Q: What are the two starting sequences?

A: The target is a bacterial DnaJ domain-containing protein, or possibly one domain of it: KESEQIKIDKAYKLLNVSQGEELSEIKKRFKKLLYKYHPDRVYNQGQEVVDKYTLTFQSIQAAFETIQADKSTQTTLRAS

The binder is a nanobody (VHH), numbered sequentially along its chain: QVQLVESGGGPVEAGGSLRLSCAASGRTFSILVTAWFRQAPGKEREFLSVLIWLINATSIADSVKGRFTMSRDPAKITVYLQMNGLKPEDTAVYYCAASNRFTFPDFDDEDEYDDWGQGTQVTVSS

Q: Where do they meet?

A: The site is helical, with hydrophobic target residues such as L14, L55 and I60 alongside the lysines K10, K13 and K52. All three CDR loops and part of the binder's framework reach it. Every complex here is a model, and every binding outcome is a prediction drawn from it. Each mutant is compared with the baseline, the best design so far.

Q: What does L32E do in the binder's CDR1?

A: L32 rests against target K10 and K13. The mutant ranks worse. Glutamate forms salt bridges with both lysines, but contacts elsewhere with target I6, A62 and Y37 are lost. Exposed charge pairs may be poor compensation for leucine's nonpolar fit.

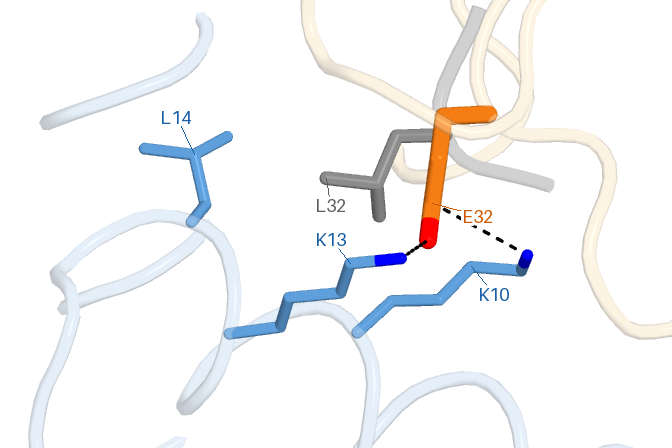
L32E near target K10, K13 and L14, with the old side chain gray, the new one orange and target residues blue. These views use one predicted model apiece and draw its polar contacts as dashes; the text follows the consensus of the predictions, so the two can differ.

Q: What about S30E with F102Y?

A: Binder S30 grazes target K10 and K13, while F102 in CDR3 packs against target L14 and I60. The pair is predicted to be tolerated, without gain. E30 stays peripheral, and Y102 keeps L14 but loses I60. Binder F104 picks up I60 and Y37, perhaps offsetting that loss.

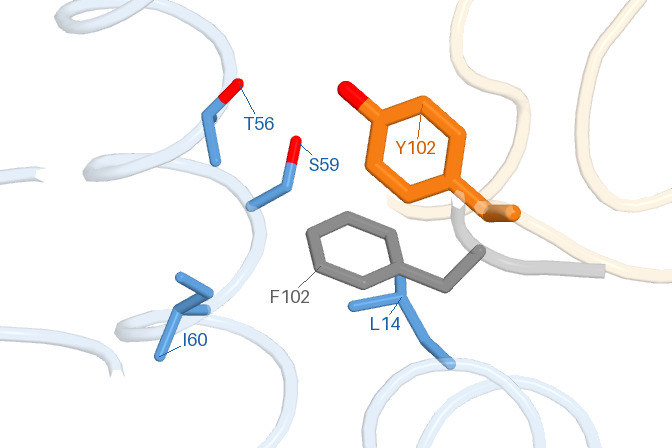
F102Y with target L14, T56, S59 and I60.

Q: And I52V with N100E?

A: Binder I52, in CDR2, leans on target L55, and N100, in CDR3, only brushes target K13. Together they are predicted to boost binding, so both enter the baseline. V52 retains L55, E100 makes a backbone hydrogen bond with K13, and binder L54, F102 and F104 gain packing, although F29 loses a hydrogen bond. The loops may seat more snugly, but neither mutation can be credited alone.

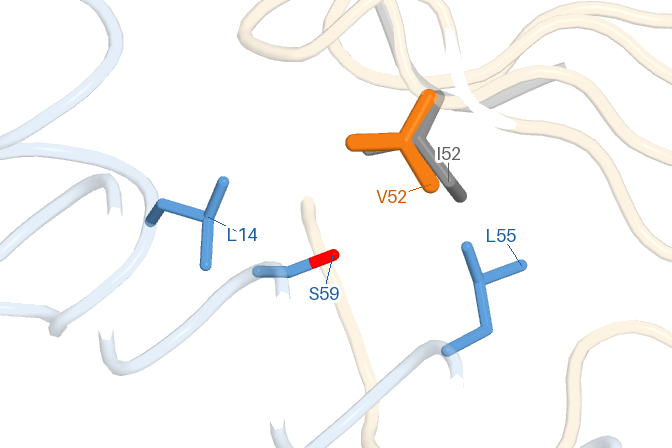
I52V with target L14, L55 and S59.

Q: How does L54G fare?

A: Binder L54, in CDR2, nestles among target K7, A11, L14, A62 and A63. This mutant is expected to be a much weaker binder. Glycine hardly reaches K7, and binder F102 and F104 lose some contacts too. Removing the side chain probably leaves a hydrophobic pocket empty and unsettles CDR3.

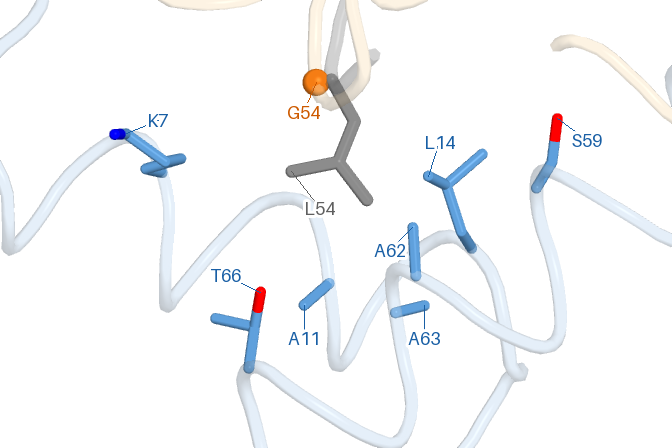
L54G with target K7, A11, L14, S59, A62, A63 and T66.

Q: What happens with D108N?

A: Binder D108, in CDR3, lies against target K52 and forms a salt bridge with it. The ranking hardly moves. Asparagine keeps the packing without the charge, suggesting that this salt bridge contributes little.

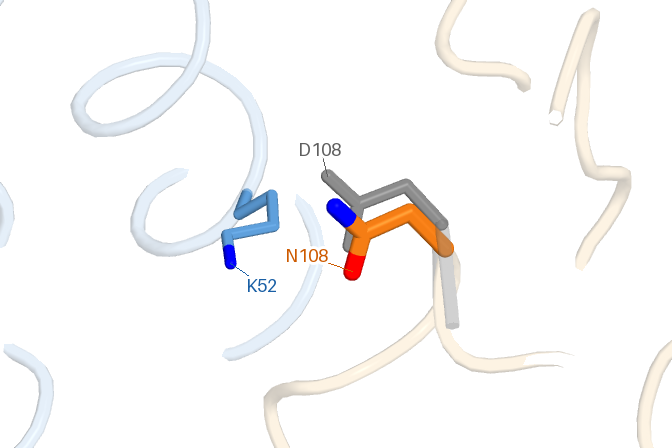
D108N beside target K52.

Q: And A57D?

A: Binder A57, in CDR2, makes glancing contact with target L55 and Q58. The mutation is predicted to be severely damaging. The mutant has no reliable modeled pose, so its contacts cannot explain why. Possibly a larger, charged group cannot fit so close to L55.

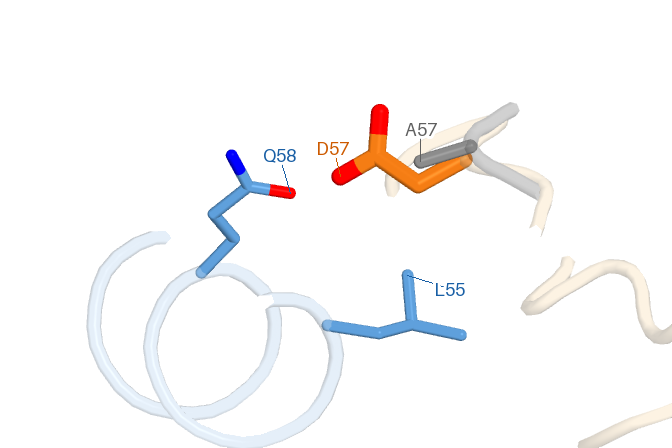
A57D, laid onto the earlier design's pose, with target L55 and Q58.

Q: What if L54G is combined with E100R?

A: Binder L54 occupies its pocket around target A11 and L14, and E100 has its backbone hydrogen bond with target K13. The combination ranks far worse. G54 leaves the pocket vacant, and R100 merely skims K13. Since L54G alone brings a large predicted loss, arginine's effect is unclear.

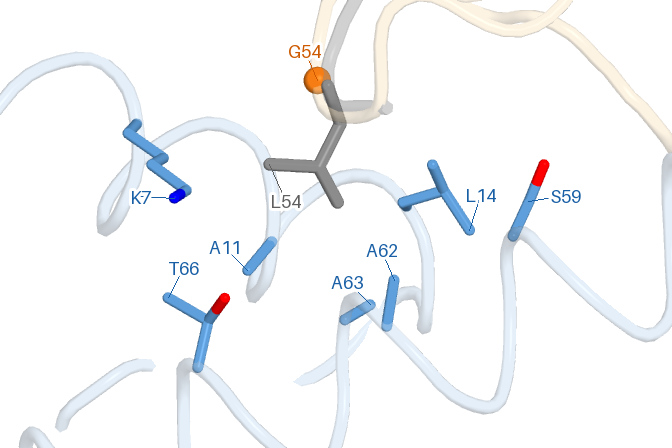
L54G from the double mutant, with target K7, A11, L14, S59, A62, A63 and T66.

Q: How about L32T with I55V?

A: Binder L32 contacts target K10 and K13, and I55, in CDR2, contacts target Q58 and S59. These are predicted to diminish binding sharply. Both replacements scarcely reach the target, and binder L54 loses target L14. The shorter side chains probably leave gaps, though the blame cannot be divided.

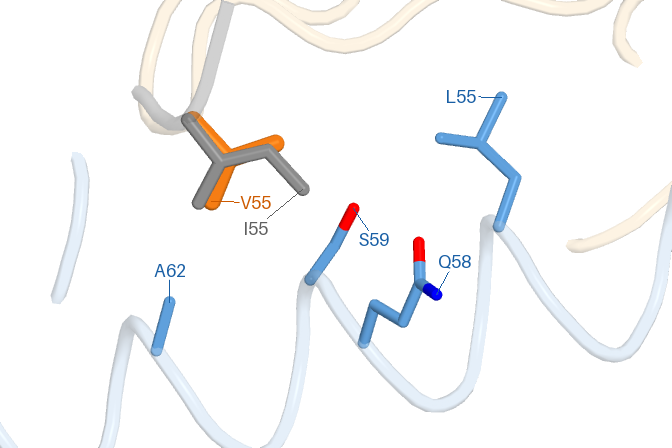
I55V with target L55, Q58, S59 and A62.

Q: What does S59K do in the binder's CDR2?

A: That serine is only just in reach of target D51 and L55. The mutant is predicted to bind about as well as the baseline. Lysine packs against D51 and forms a salt bridge, while other contacts come and go. The cost of shedding water may cancel the attraction.

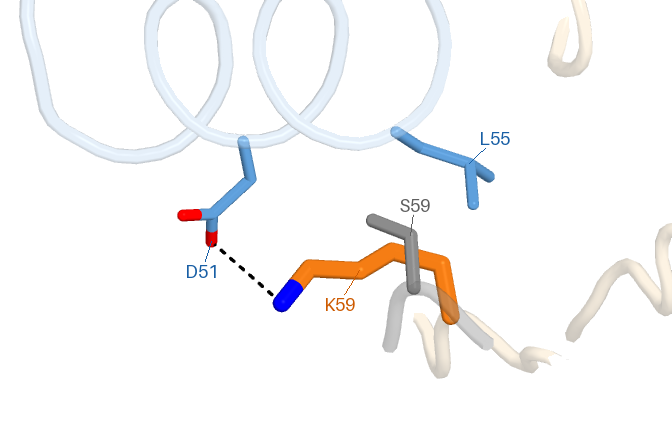
S59K with target D51 and L55.

Q: And L54V with F104I?

A: Binder L54 sits in its pocket, and F104, in CDR3, lies against target L14, Y37, T56 and I60. This mutant is predicted to bind far worse. V54 just grazes K7 and L14, and I104 just grazes Y37. Both remain hydrophobic, so lost reach and shape are the likely cause, at either position or both.

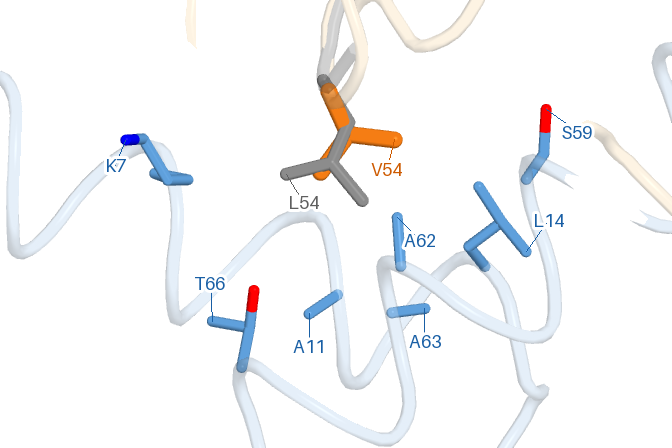
L54V with target K7, A11, L14, S59, A62, A63 and T66.

Q: What about S30D with S59I?

A: Both binder serines make light contact, S30 with target K13 and S59 with target D51 and L55. The pair is predicted to be advantageous and joins the baseline. D30 gains a salt bridge and a backbone hydrogen bond with K13, while I59 packs against D51, K52 and L55. Binder W53 also settles against target K10. Extra nonpolar coverage may help, but the mutations' effects are not separated.

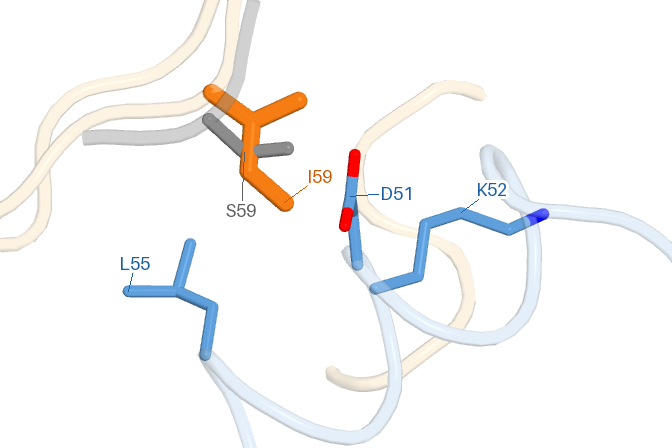
S59I with target D51, K52 and L55.

Q: How does F29S fare?

A: Binder F29, in CDR1, touches target I6 and makes a backbone hydrogen bond with target K10. Predicted binding is essentially unchanged. Serine preserves both interactions, so the ring appears dispensable.

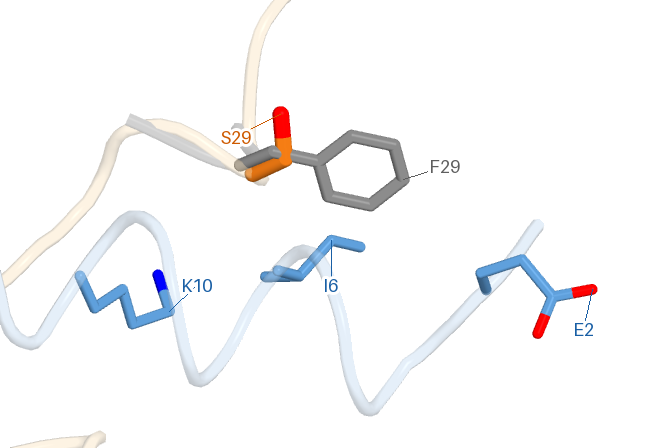
F29S with target E2, I6 and K10.

Q: And P105V?

A: Binder P105, in CDR3, rests on target Y37 and Y53. The mutant is expected to be a stronger binder and becomes the baseline. Valine keeps both tyrosines, adds target K52 and T56, and makes a backbone hydrogen bond with T56. Binder F104 also bonds to T56 and trades target L14 for L33. Replacing proline frees a backbone NH and relaxes the loop's geometry, which plausibly allows this closer fit.

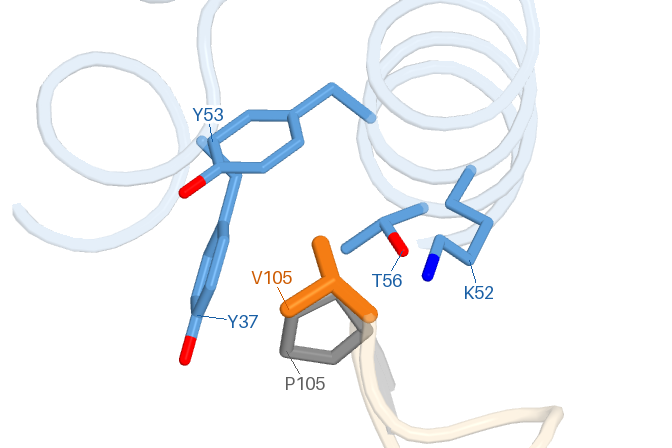
P105V with target Y37, K52, Y53 and T56.

Q: What happens with L54R?

A: Binder L54 is again lodged among target K7, A11, L14, A62 and A63. Arginine is predicted to diminish binding greatly. It finds no stable contact, and binder D30, L32 and W53 lose interactions with the target's lysines. A long, charged side chain probably cannot settle in this largely nonpolar pocket.

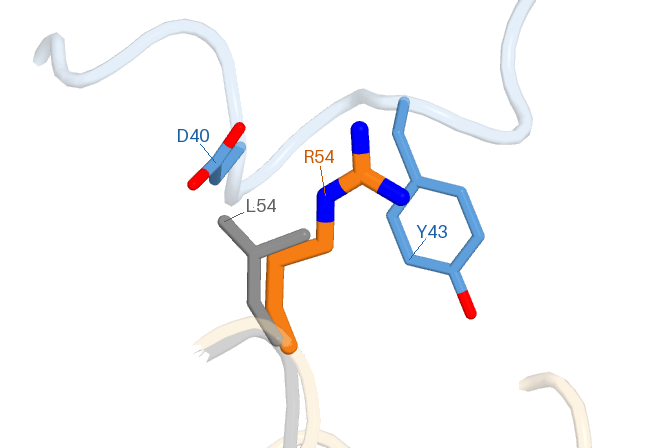
L54R, with the old binder laid onto the new pose, and target D40 and Y43.

Q: What about D30G with F104W?

A: Binder D30 has its salt bridge and hydrogen bond with target K13. Binder F104 packs against target L33, Y37, T56 and I60, and bonds to T56. The mutant ranks level with the baseline. G30 keeps the backbone bond, and binder E100 takes over the salt bridge. W104 retains most of the ring's contacts, though binder V105 loses its bond to T56. A larger aromatic seems to fit, at least in this pairing.

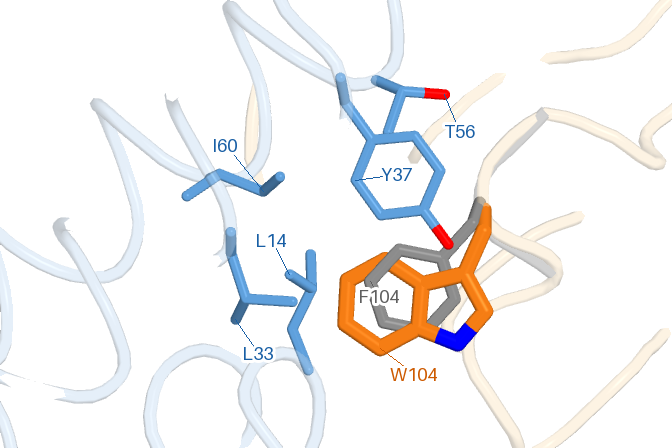
F104W with target L14, L33, Y37, T56 and I60.

Q: And E100S?

A: In the current baseline, binder E100 has only marginal contact with target K13. The mutation is predicted to be tolerated, with no benefit. Serine is equally peripheral, and binder D30 loses its bonds to K13, suggesting that neither those bonds nor this charge matters much.

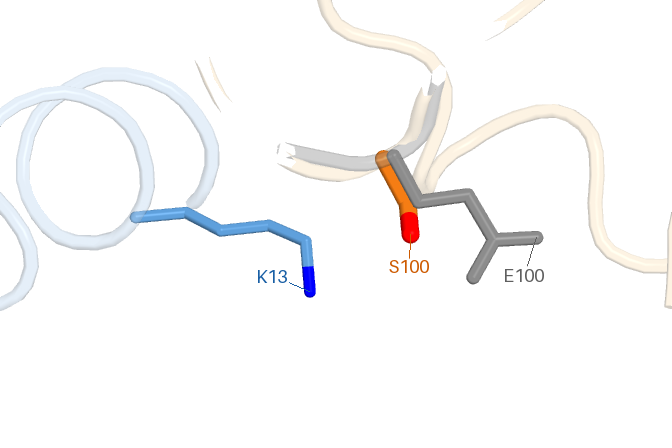
E100S beside target K13.

Q: How does I31L fare?

A: Binder I31, in CDR1, makes a backbone hydrogen bond with target K10. The ranking stays about the same. Leucine keeps that bond, which presumably depends little on side-chain branching. Binder D30 swaps its bonds to K13 for simple packing.

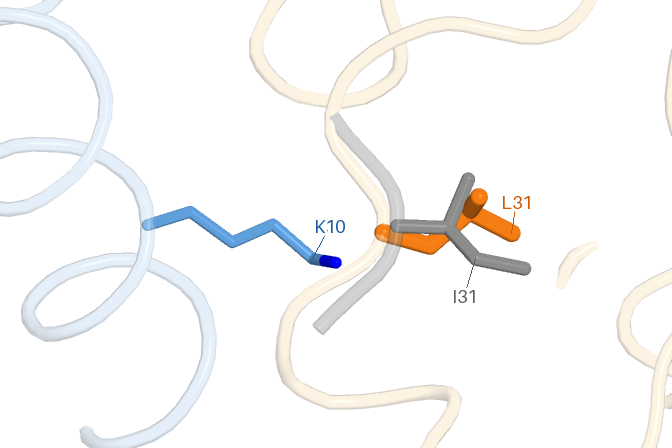
I31L beside target K10.

Q: Which design is best overall?

A: The one carrying S30D, I52V, S59I, N100E and P105V. It has a confidently modeled interface and is predicted to bind far better than the starting design: QVQLVESGGGPVEAGGSLRLSCAASGRTFDILVTAWFRQAPGKEREFLSVLVWLINATIIADSVKGRFTMSRDPAKITVYLQMNGLKPEDTAVYYCAASERFTFVDFDDEDEYDDWGQGTQVTVSS

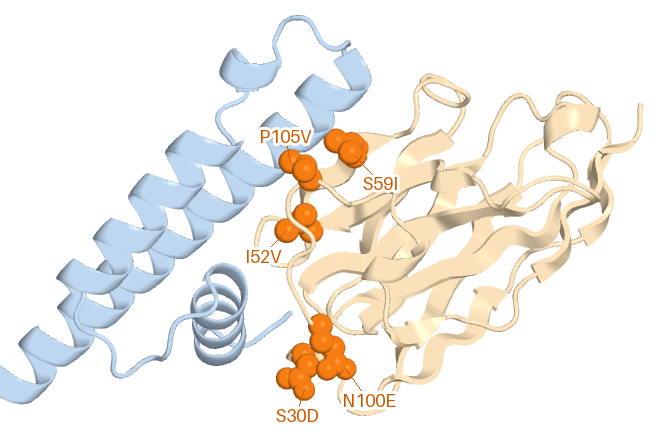
The final complex, with the target pale blue, the binder pale orange and side chains that differ from the start as orange spheres.

Q: What does this target want from a binder?

A: The predictions favor well-fitted hydrophobic side chains. The clearest case is leucine at binder position 54, in the pocket around target A11, L14, A62 and A63. They also favor valine over proline at binder 105, against target Y37, Y53 and T56, and leucine over glutamate at binder 32. Paired mutations suggest, less firmly, an aromatic at binder 104 and isoleucines at binder 55 and 59.

Binder positions 29, 31, 100 and 108 accept the single substitutions tried, and salt bridges to the target's lysines or D51 show no clear predicted benefit of their own. The predictions argue against shrinking or charging binder L54, shortening L32 and I55 together, replacing A57 with aspartate, and giving up a close nonpolar fit for a charge pair.